The target, Protein phloem 2-like A9 from Vitis, posed the problem of covering a site rich in aromatic rings. Its tryptophans and tyrosines, spread over strands and loops, offered broad nonpolar faces, yet among them lay a glutamate and backbone groups able to form hydrogen bonds. A binder had to suit both kinds of chemistry.

Target sequence: MSSTTPHHDAEEPPQLQSKDGKLMATFNPRQLNVIWGRDPRYWKMPEKNSGGPAELLQVCWLEVSGSVPIRSAPIGTKFKITFQVSFKSDAFGWNNCPVYVMAKFGKKGKYTWTKISLRTDNSQPTNILPPDGLEIVTKEATTANVNDTIYFGLYEVWSGKWKGGLELHNAMVEQINNK

Starting binder: QENIRKMYRSAKKKLKQIFQAELDEVSSSNSVNPEETKKKIRKELKYFLKRLKEIFKMFDGDDDDFDDDFDDD

Backbone model:
């Protein structure tokens, strides 16, 4: 296949780190797979190490995904997945155009998903998608090694609508308490 | 399950329409290299059709009956 694809391939993902007793990983936009992310007609990816967001200029196909290995997490550990985004004043196409956050634990695991109706009024610094996080739970490993992977993504790939003006700040995978 | 199949078929048609409009635009404009541009567009369509099928499997989990080239609506 051609080596010049229009898509941004994720750079090395973050490792899960313990913070206040909870495992978490934060993915900057360059650590996520971004369909159309190498095509400046559609996305403006941040410069490496800039700390800036990826800007969605316009697309019909919104797909942002990532993965993170989980090492030796006990069975029944809960994680939540969120995307932190904001909307520019010229944001468009999101009305009646829900997006989905989807995630699974393990290559053979089943996806869990949630549907999100977006509000683009008022420029807030961050919108959390989904607001309460998409929860997944570590299940018993299907292999002898307990090193398995959370796969996740943000999707709108079926409406055929042009949409843009979204800023992608990061994605987070974080352990949550069972309280 | 029937609603997921209808969603897939609708999204597939919309995806094909988007790429067909791009192909038509290349044919009706003064593209510098139209055959190379059309080849790239067709490769992108094929990629997205495969990807669409994969994403709809994520919703359904067990349905491997989604057609790509053999089930014409």
């Amino acid at each position: 296949m051609s080596s010049t694809t229009p898509h941004h391939d994720a750079e090395e993902p973050p490792q899960l780190q313990s913070k206040d007793g909870k495992l978490m990983a934060t993915f900057n936009p360059r650590q996520l797979n971004v369909i159309w992310g190498r095509d400046p007609r559609y996305w403006k990816m941040p410069e490496k190490n800039s700390g800036g967001p990826a800007e969605l200029l316009q697309v019909c196909w919104l797909e942002v995904s990532g993965s993170v290995p989980i090492r030796s997490a006990p069975i029944g550990t809960k994680f939540k997945i969120t995307f932190q985004v904001s909307f520019k004043s010229d944001a468009f196409g999101w009305n009646n155009c829900p997006v989905y956050v989807m995630a699974k634990f393990g290559k053979k695991g089943k996806y869990t998903w949630t549907k999100i109706s977006l509000r683009t009024d008022n420029s807030q610094p961050t919108n959390i998608l989904p607001p309460d996080g998409l929860e997944i739970v570590t299940k018993e490993a299907t292999t002898a090694n307990v090193n398995d992977t959370i796969y996740f993504g943000l999707y709108e790939v079926w409406s055929g609508k042009w949409k843009g003006g979204l800023e992608l700040h990061n994605a987070m995978v974080e352990q949550i308490n069972n309280k | 399950q029937e609603n997921i199949r209808k969603m897939y078929r609708s999204a597939k048609k919309k995806l094909k329409q988007i790429f067909q409009a791009e192909l038509d635009e290349v044919s009706s404009s003064n593209s510098v290299n139209p055959e190379e541009t059309k080849k790239k567009i067709r490769k992108e369509l094929k990629y997205f059709l495969k990807r669409l099928k994969e994403i709809f499997k994520m919703f359904d989990g067990d349905d491997d009956d989604f057609d790509d080239d053999f089930d014409d609506d």

The binder met this site with two helices. All structures were predicted, and each outcome came from comparing modelled interfaces, with nothing measured in the laboratory. Every trial made one substitution in the reference, the best design up to that point.

## Trial 1: F59→M

In the binder's second helix, F59 lay against the target's Y100, M102, W113 and W158. Substituting methionine was predicted to strengthen binding, and this design became the reference.

M59 kept all four partners and added a backbone hydrogen bond to W113. Elsewhere, the binder's M7 reached the target's Y100, while its F48 lost touch with H7. A flexible side chain may have settled among the rings more easily than a rigid phenyl group.

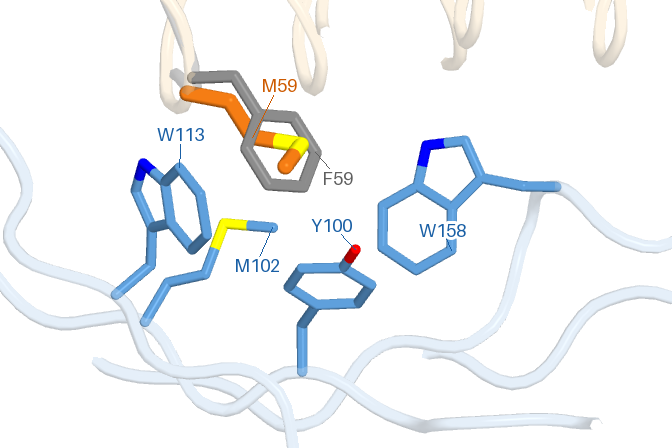
F59→M beside the target's Y100, M102, W113 and W158, with the old side chain gray, the new one orange and target residues blue. These views use one predicted model apiece and draw its polar contacts as dashes; a bond that most other predictions lack is treated as absent in the text.

## Trial 2: I18→T

I18, in the first helix, rested on the target's C60 and G160. With threonine there, the modelled interaction was about as strong as before, and the reference stayed.

T18 only grazed those two residues, and the binder's I55 picked up the target's W158. Close packing at position 18 seemed to matter little.

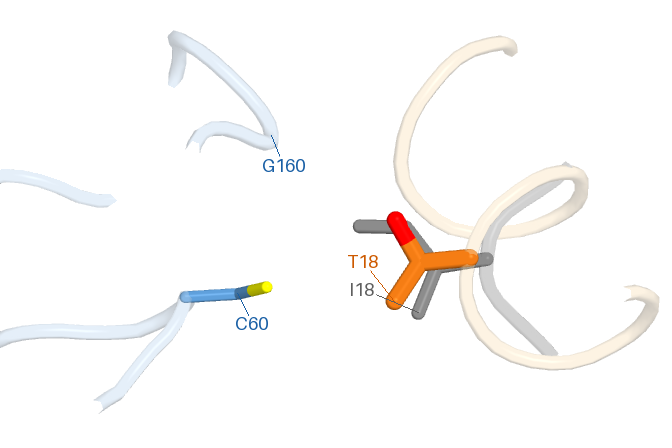
I18→T with the target's C60 and G160.

## Trial 3: F48→L

The ring of F48, in the second helix, touched the target's I35, W36 and W61. Leucine left predicted binding essentially unchanged and was not kept.

L48 held both tryptophans but lost I35, while the binder's E44 gained contact with the target's P6 and a hydrogen bond to H7. A smaller hydrophobic group apparently sufficed, although those gains may have masked a cost.

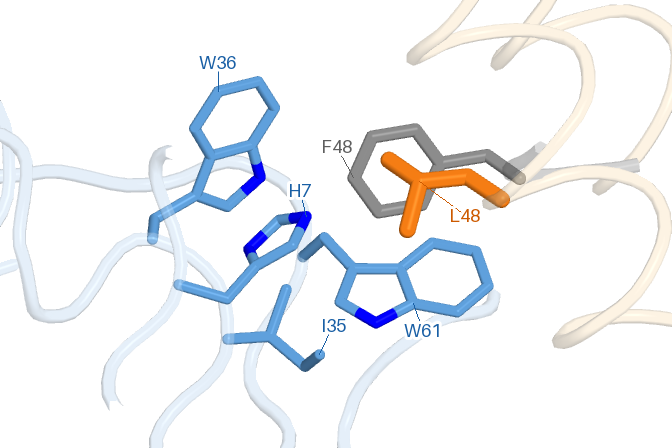
F48→L with the target's H7, I35, W36 and W61.

## Trial 4: F56→M

F56, also in the second helix, had one target partner, W158. The modelled interaction got stronger with methionine, so the reference now carried both M56 and M59.

M56 still lay on W158, and the neighbouring I55 now touched that ring too. The slimmer chain may have let the helix fit around the tryptophan. However, the same I55 contact had appeared in trial 2 without benefit, so it was not a full explanation.

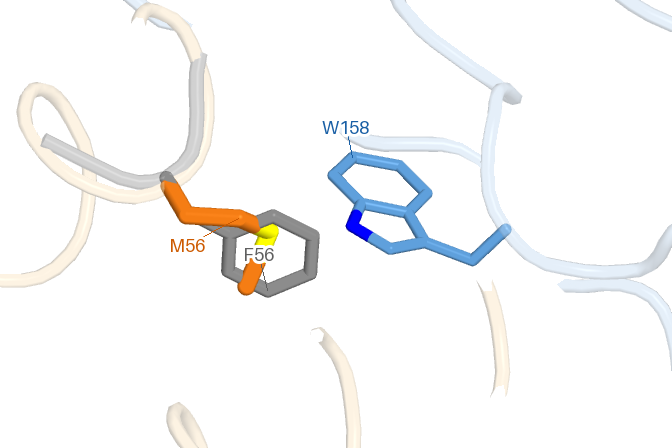
F56→M with the target's W158.

## Trial 5: R51→I

R51, in the second helix, lay along the target's W61 and formed a salt bridge with E63. Isoleucine was predicted to weaken binding, and arginine stayed.

I51 touched W61 but could not pair with E63. The binder's M58 gained a backbone hydrogen bond to the target's Y111, but K14, Y47 and I55 each lost a contact. Arginine offers both a hydrocarbon stem for a ring and a positive tip for a carboxylate, and replacing only the first was probably not enough.

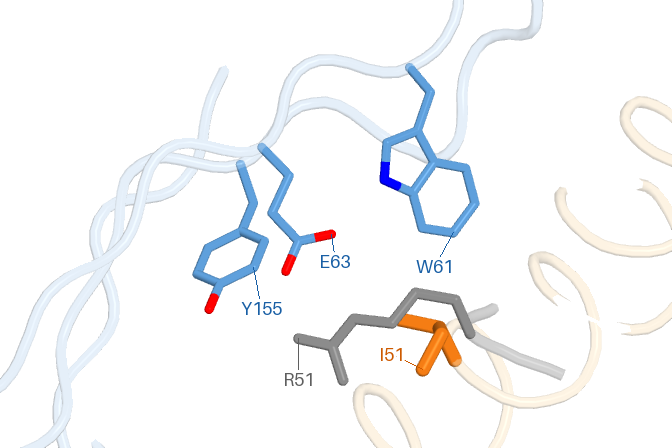
R51→I with the target's W61, E63 and Y155.

## Trial 6: A11→W

The methyl group of A11, in the first helix, sat against the target's W158. Tryptophan made the modelled interaction much weaker and was discarded.

W11 touched W158 and hydrogen-bonded to its backbone, but the binder's M7 lost the target's Y100, and K14 lost S159. The bulky indole probably disturbed the fit of the first helix, costing more than a new hydrogen bond could repay.

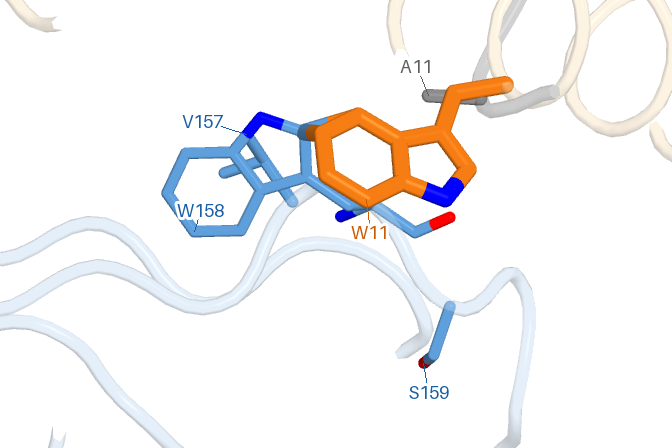
A11→W with the target's V157, W158 and S159.

## Trial 7: F48→L

Leucine was tried again at position 48, now in the reference with M56, where F48 still contacted the target's I35, W36 and W61. Predicted binding held level, and phenylalanine remained.

L48 again gave up only I35, and the binder's E44 touched the target's P6 and W36. Agreement across two backgrounds suggested that an aromatic ring was optional here.

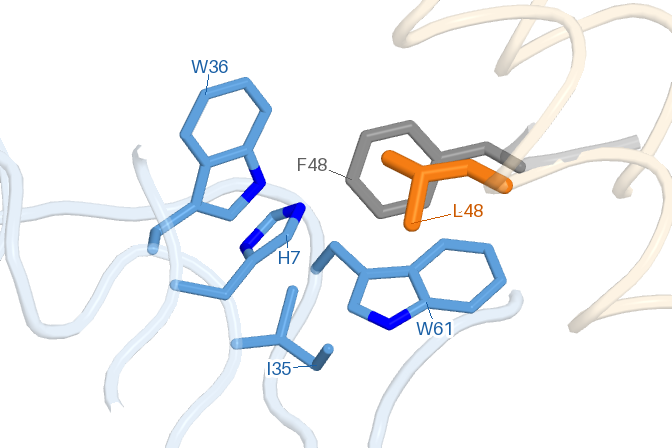
F48→L in the newer reference, with the target's H7, I35, W36 and W61.

## Trial 8: I18→T

Threonine was also retried in place of I18, which still met the target's C60 and G160. The model showed no clear change in binding, so the substitution was left behind.

T18 contacted C60 alone, while the binder's E44 gained the target's W36. Once more, this position seemed to tolerate a smaller, more polar residue.

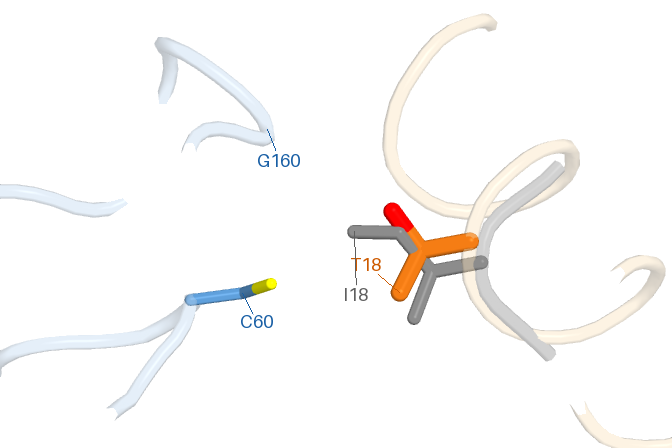
I18→T in the newer reference, with the target's C60 and G160.

## Trial 9: E2→I

E2, near the start of the first helix, had no consistent contact with the target. Isoleucine was predicted to bind about equally well and was not adopted.

I2 reached the target's Y100 and W113, but the contacts did not explain why this brought no gain. Packing so close to a chain end may have been too loose to count.

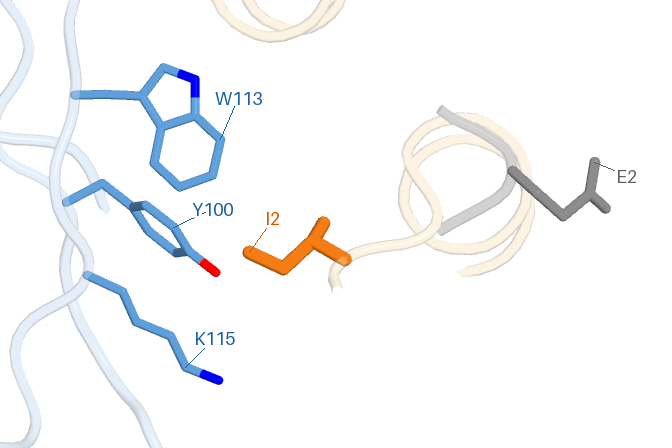
E2→I, with the old binder laid onto the new pose, near the target's Y100, W113 and K115.

## Trial 10: I4→S

I4, in the first helix, likewise lacked a regular target partner. Changing it to serine made no appreciable difference to the modelled interaction, and the reference stood.

S4 made no lasting contact either, which suggested that the position lay outside the working interface.

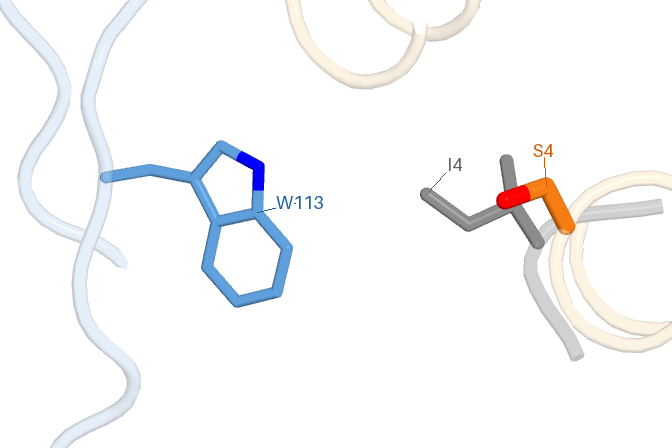
I4→S with the target's W113.

## Trial 11: M7→V

From the first helix, M7 spanned the target's Y100 and W158. Valine neither strengthened nor weakened predicted binding noticeably, so methionine was retained.

The shorter V7 reached only W158. The contact with Y100, first seen in trial 1, therefore looked dispensable.

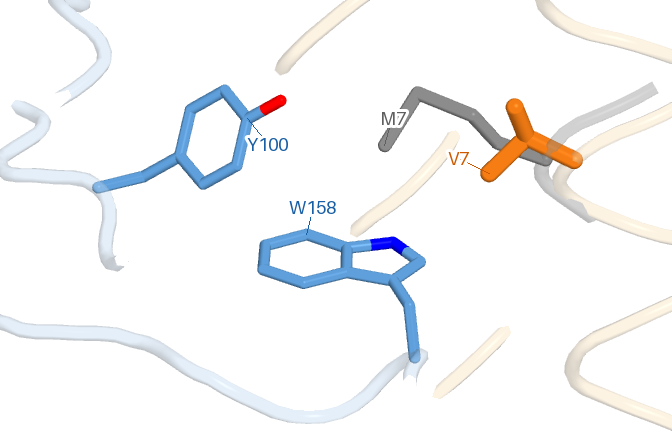
M7→V with the target's Y100 and W158.

## Trial 12: R51→E

This substitution reversed the charge of R51, the partner of the target's W61 and E63. Binding was predicted to weaken sharply, and the reference was kept.

E51 still touched W61 but placed a negative charge close to E63. The binder's I55 lost the target's V157 and W158, and M58 lost M102 while gaining a backbone hydrogen bond to Y111. Turning attraction into repulsion plausibly explained why glutamate fared worse than isoleucine.

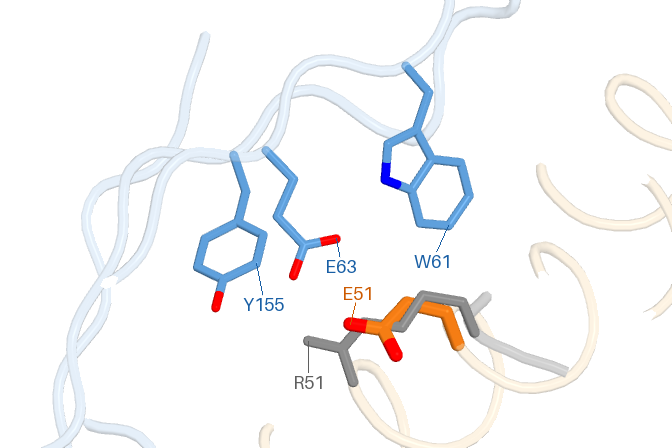
R51→E with the target's W61, E63 and Y155.

## Trial 13: R51→F

Phenylalanine next replaced R51, again altering the side chain that met the target's W61 and E63. The modelled interaction became far weaker, and the substitution was dropped.

F51 contacted W61, E63 and Y155, with no salt bridge. The binder's I55 shifted from the target's W61 and V157 to M102 and Y111, while Y47 lost H7 and M58 gained K104. All three replacements for arginine had removed the positive charge, the likely shared cause; this one probably also displaced the helix with its ring.

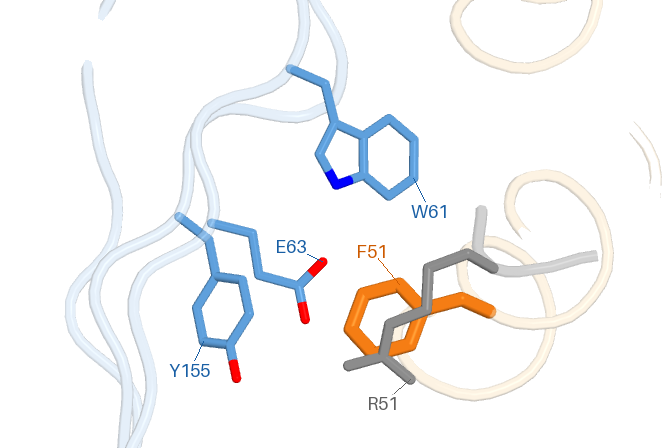
R51→F with the target's W61, E63 and Y155.

## Trial 14: L52→K

L52, in the second helix, rested against the target's W61. Lysine caused a large drop in predicted binding and was not carried forward.

K52 stayed on W61 and hydrogen-bonded to the backbone of the target's V157, while the binder's K14 lost S159. Stripping water from a charged group in nonpolar surroundings was probably too costly for one hydrogen bond to offset.

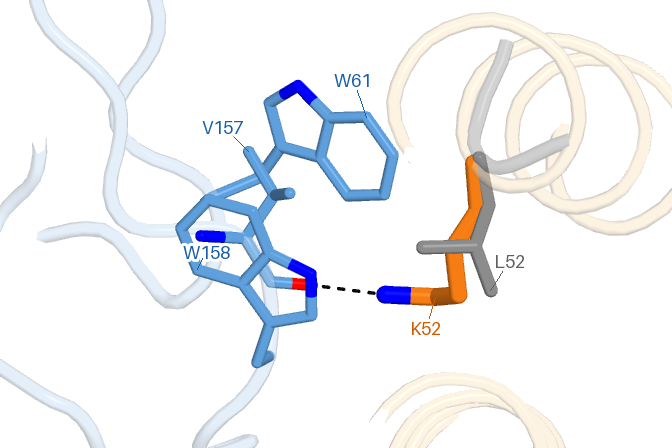
L52→K with the target's W61, V157 and W158.

## Trial 15: M58→A

M58, late in the second helix, lay across the target's M102, Y111 and Y155. With alanine, the modelled interaction remained comparable, and the reference did not change.

A58 kept only Y111, adding a hydrogen bond between their backbones, and the binder's M59 also reached Y111. The binder's I55 lost V157 and W158, and K14 lost G160. The closer approach to Y111 may have balanced the lost packing.

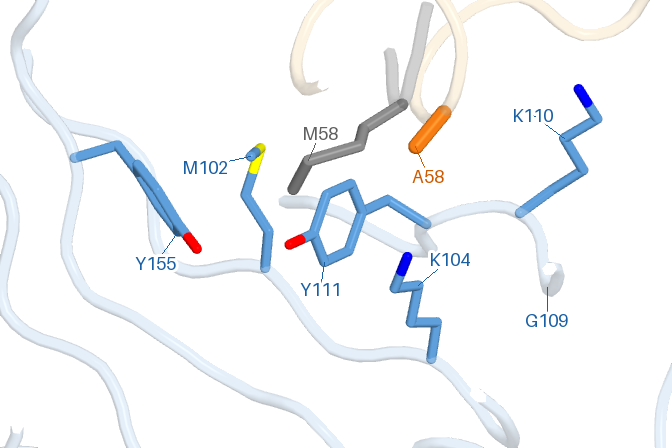
M58→A with the target's M102, Y111, Y155 and nearby residues.

## Trial 16: Y47→E

Y47, in the second helix, touched the target's H7. Glutamate had little effect on predicted binding and was not taken up.

E47 found no stable partner, so the H7 contact appeared expendable. The binder's I55 and M58 shifted just as in trial 12, suggesting that those shifts alone had not caused the weakening predicted there.

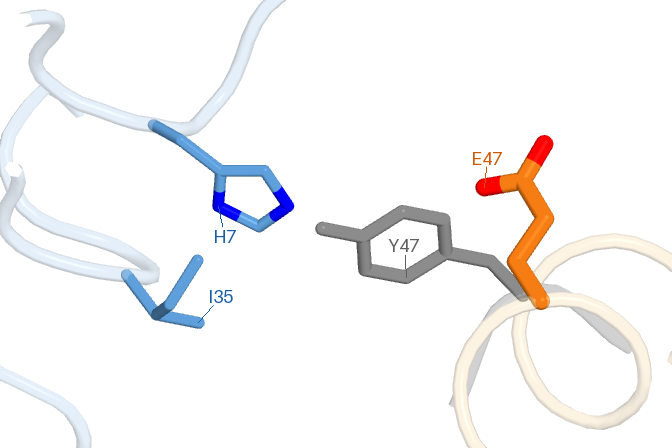
Y47→E with the target's H7 and I35.

## What the predictions favored

The best design was that of trial 4, combining F59→M and F56→M. It had a confidently modelled interface and was predicted to bind far more strongly than the starting binder.

Final binder: QENIRKMYRSAKKKLKQIFQAELDEVSSSNSVNPEETKKKIRKELKYFLKRLKEIMKMMDGDDDDFDDDFDDD

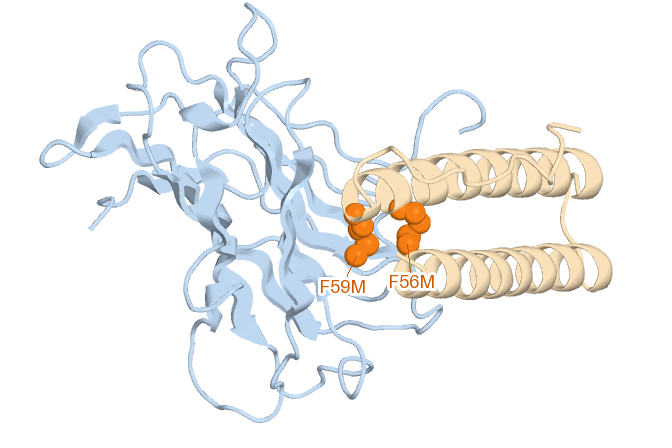
The whole final complex, with the target pale blue, the binder pale orange and the side chains that differ from the start as orange spheres.

The predictions favored flexible hydrophobic side chains against the target's aromatic cluster: methionine over phenylalanine at binder position 56, on W158, and at 59, among Y100, M102, W113 and W158. They also favored arginine at 51, beside W61 and E63, nonpolar leucine at 52, on W61, and small alanine at 11, against W158. The binder's K14, L15 and I55 contacted the target too but were never substituted, while positions 2, 4, 7, 18, 47, 48 and 58 tolerated the changes tried.

The changes to avoid, by these predictions, were removing the positive charge facing E63, adding bulk at 11 and introducing a charge at 52. Extra contacts or hydrogen bonds did not rescue a side chain whose size or charge seemed ill suited to its surroundings.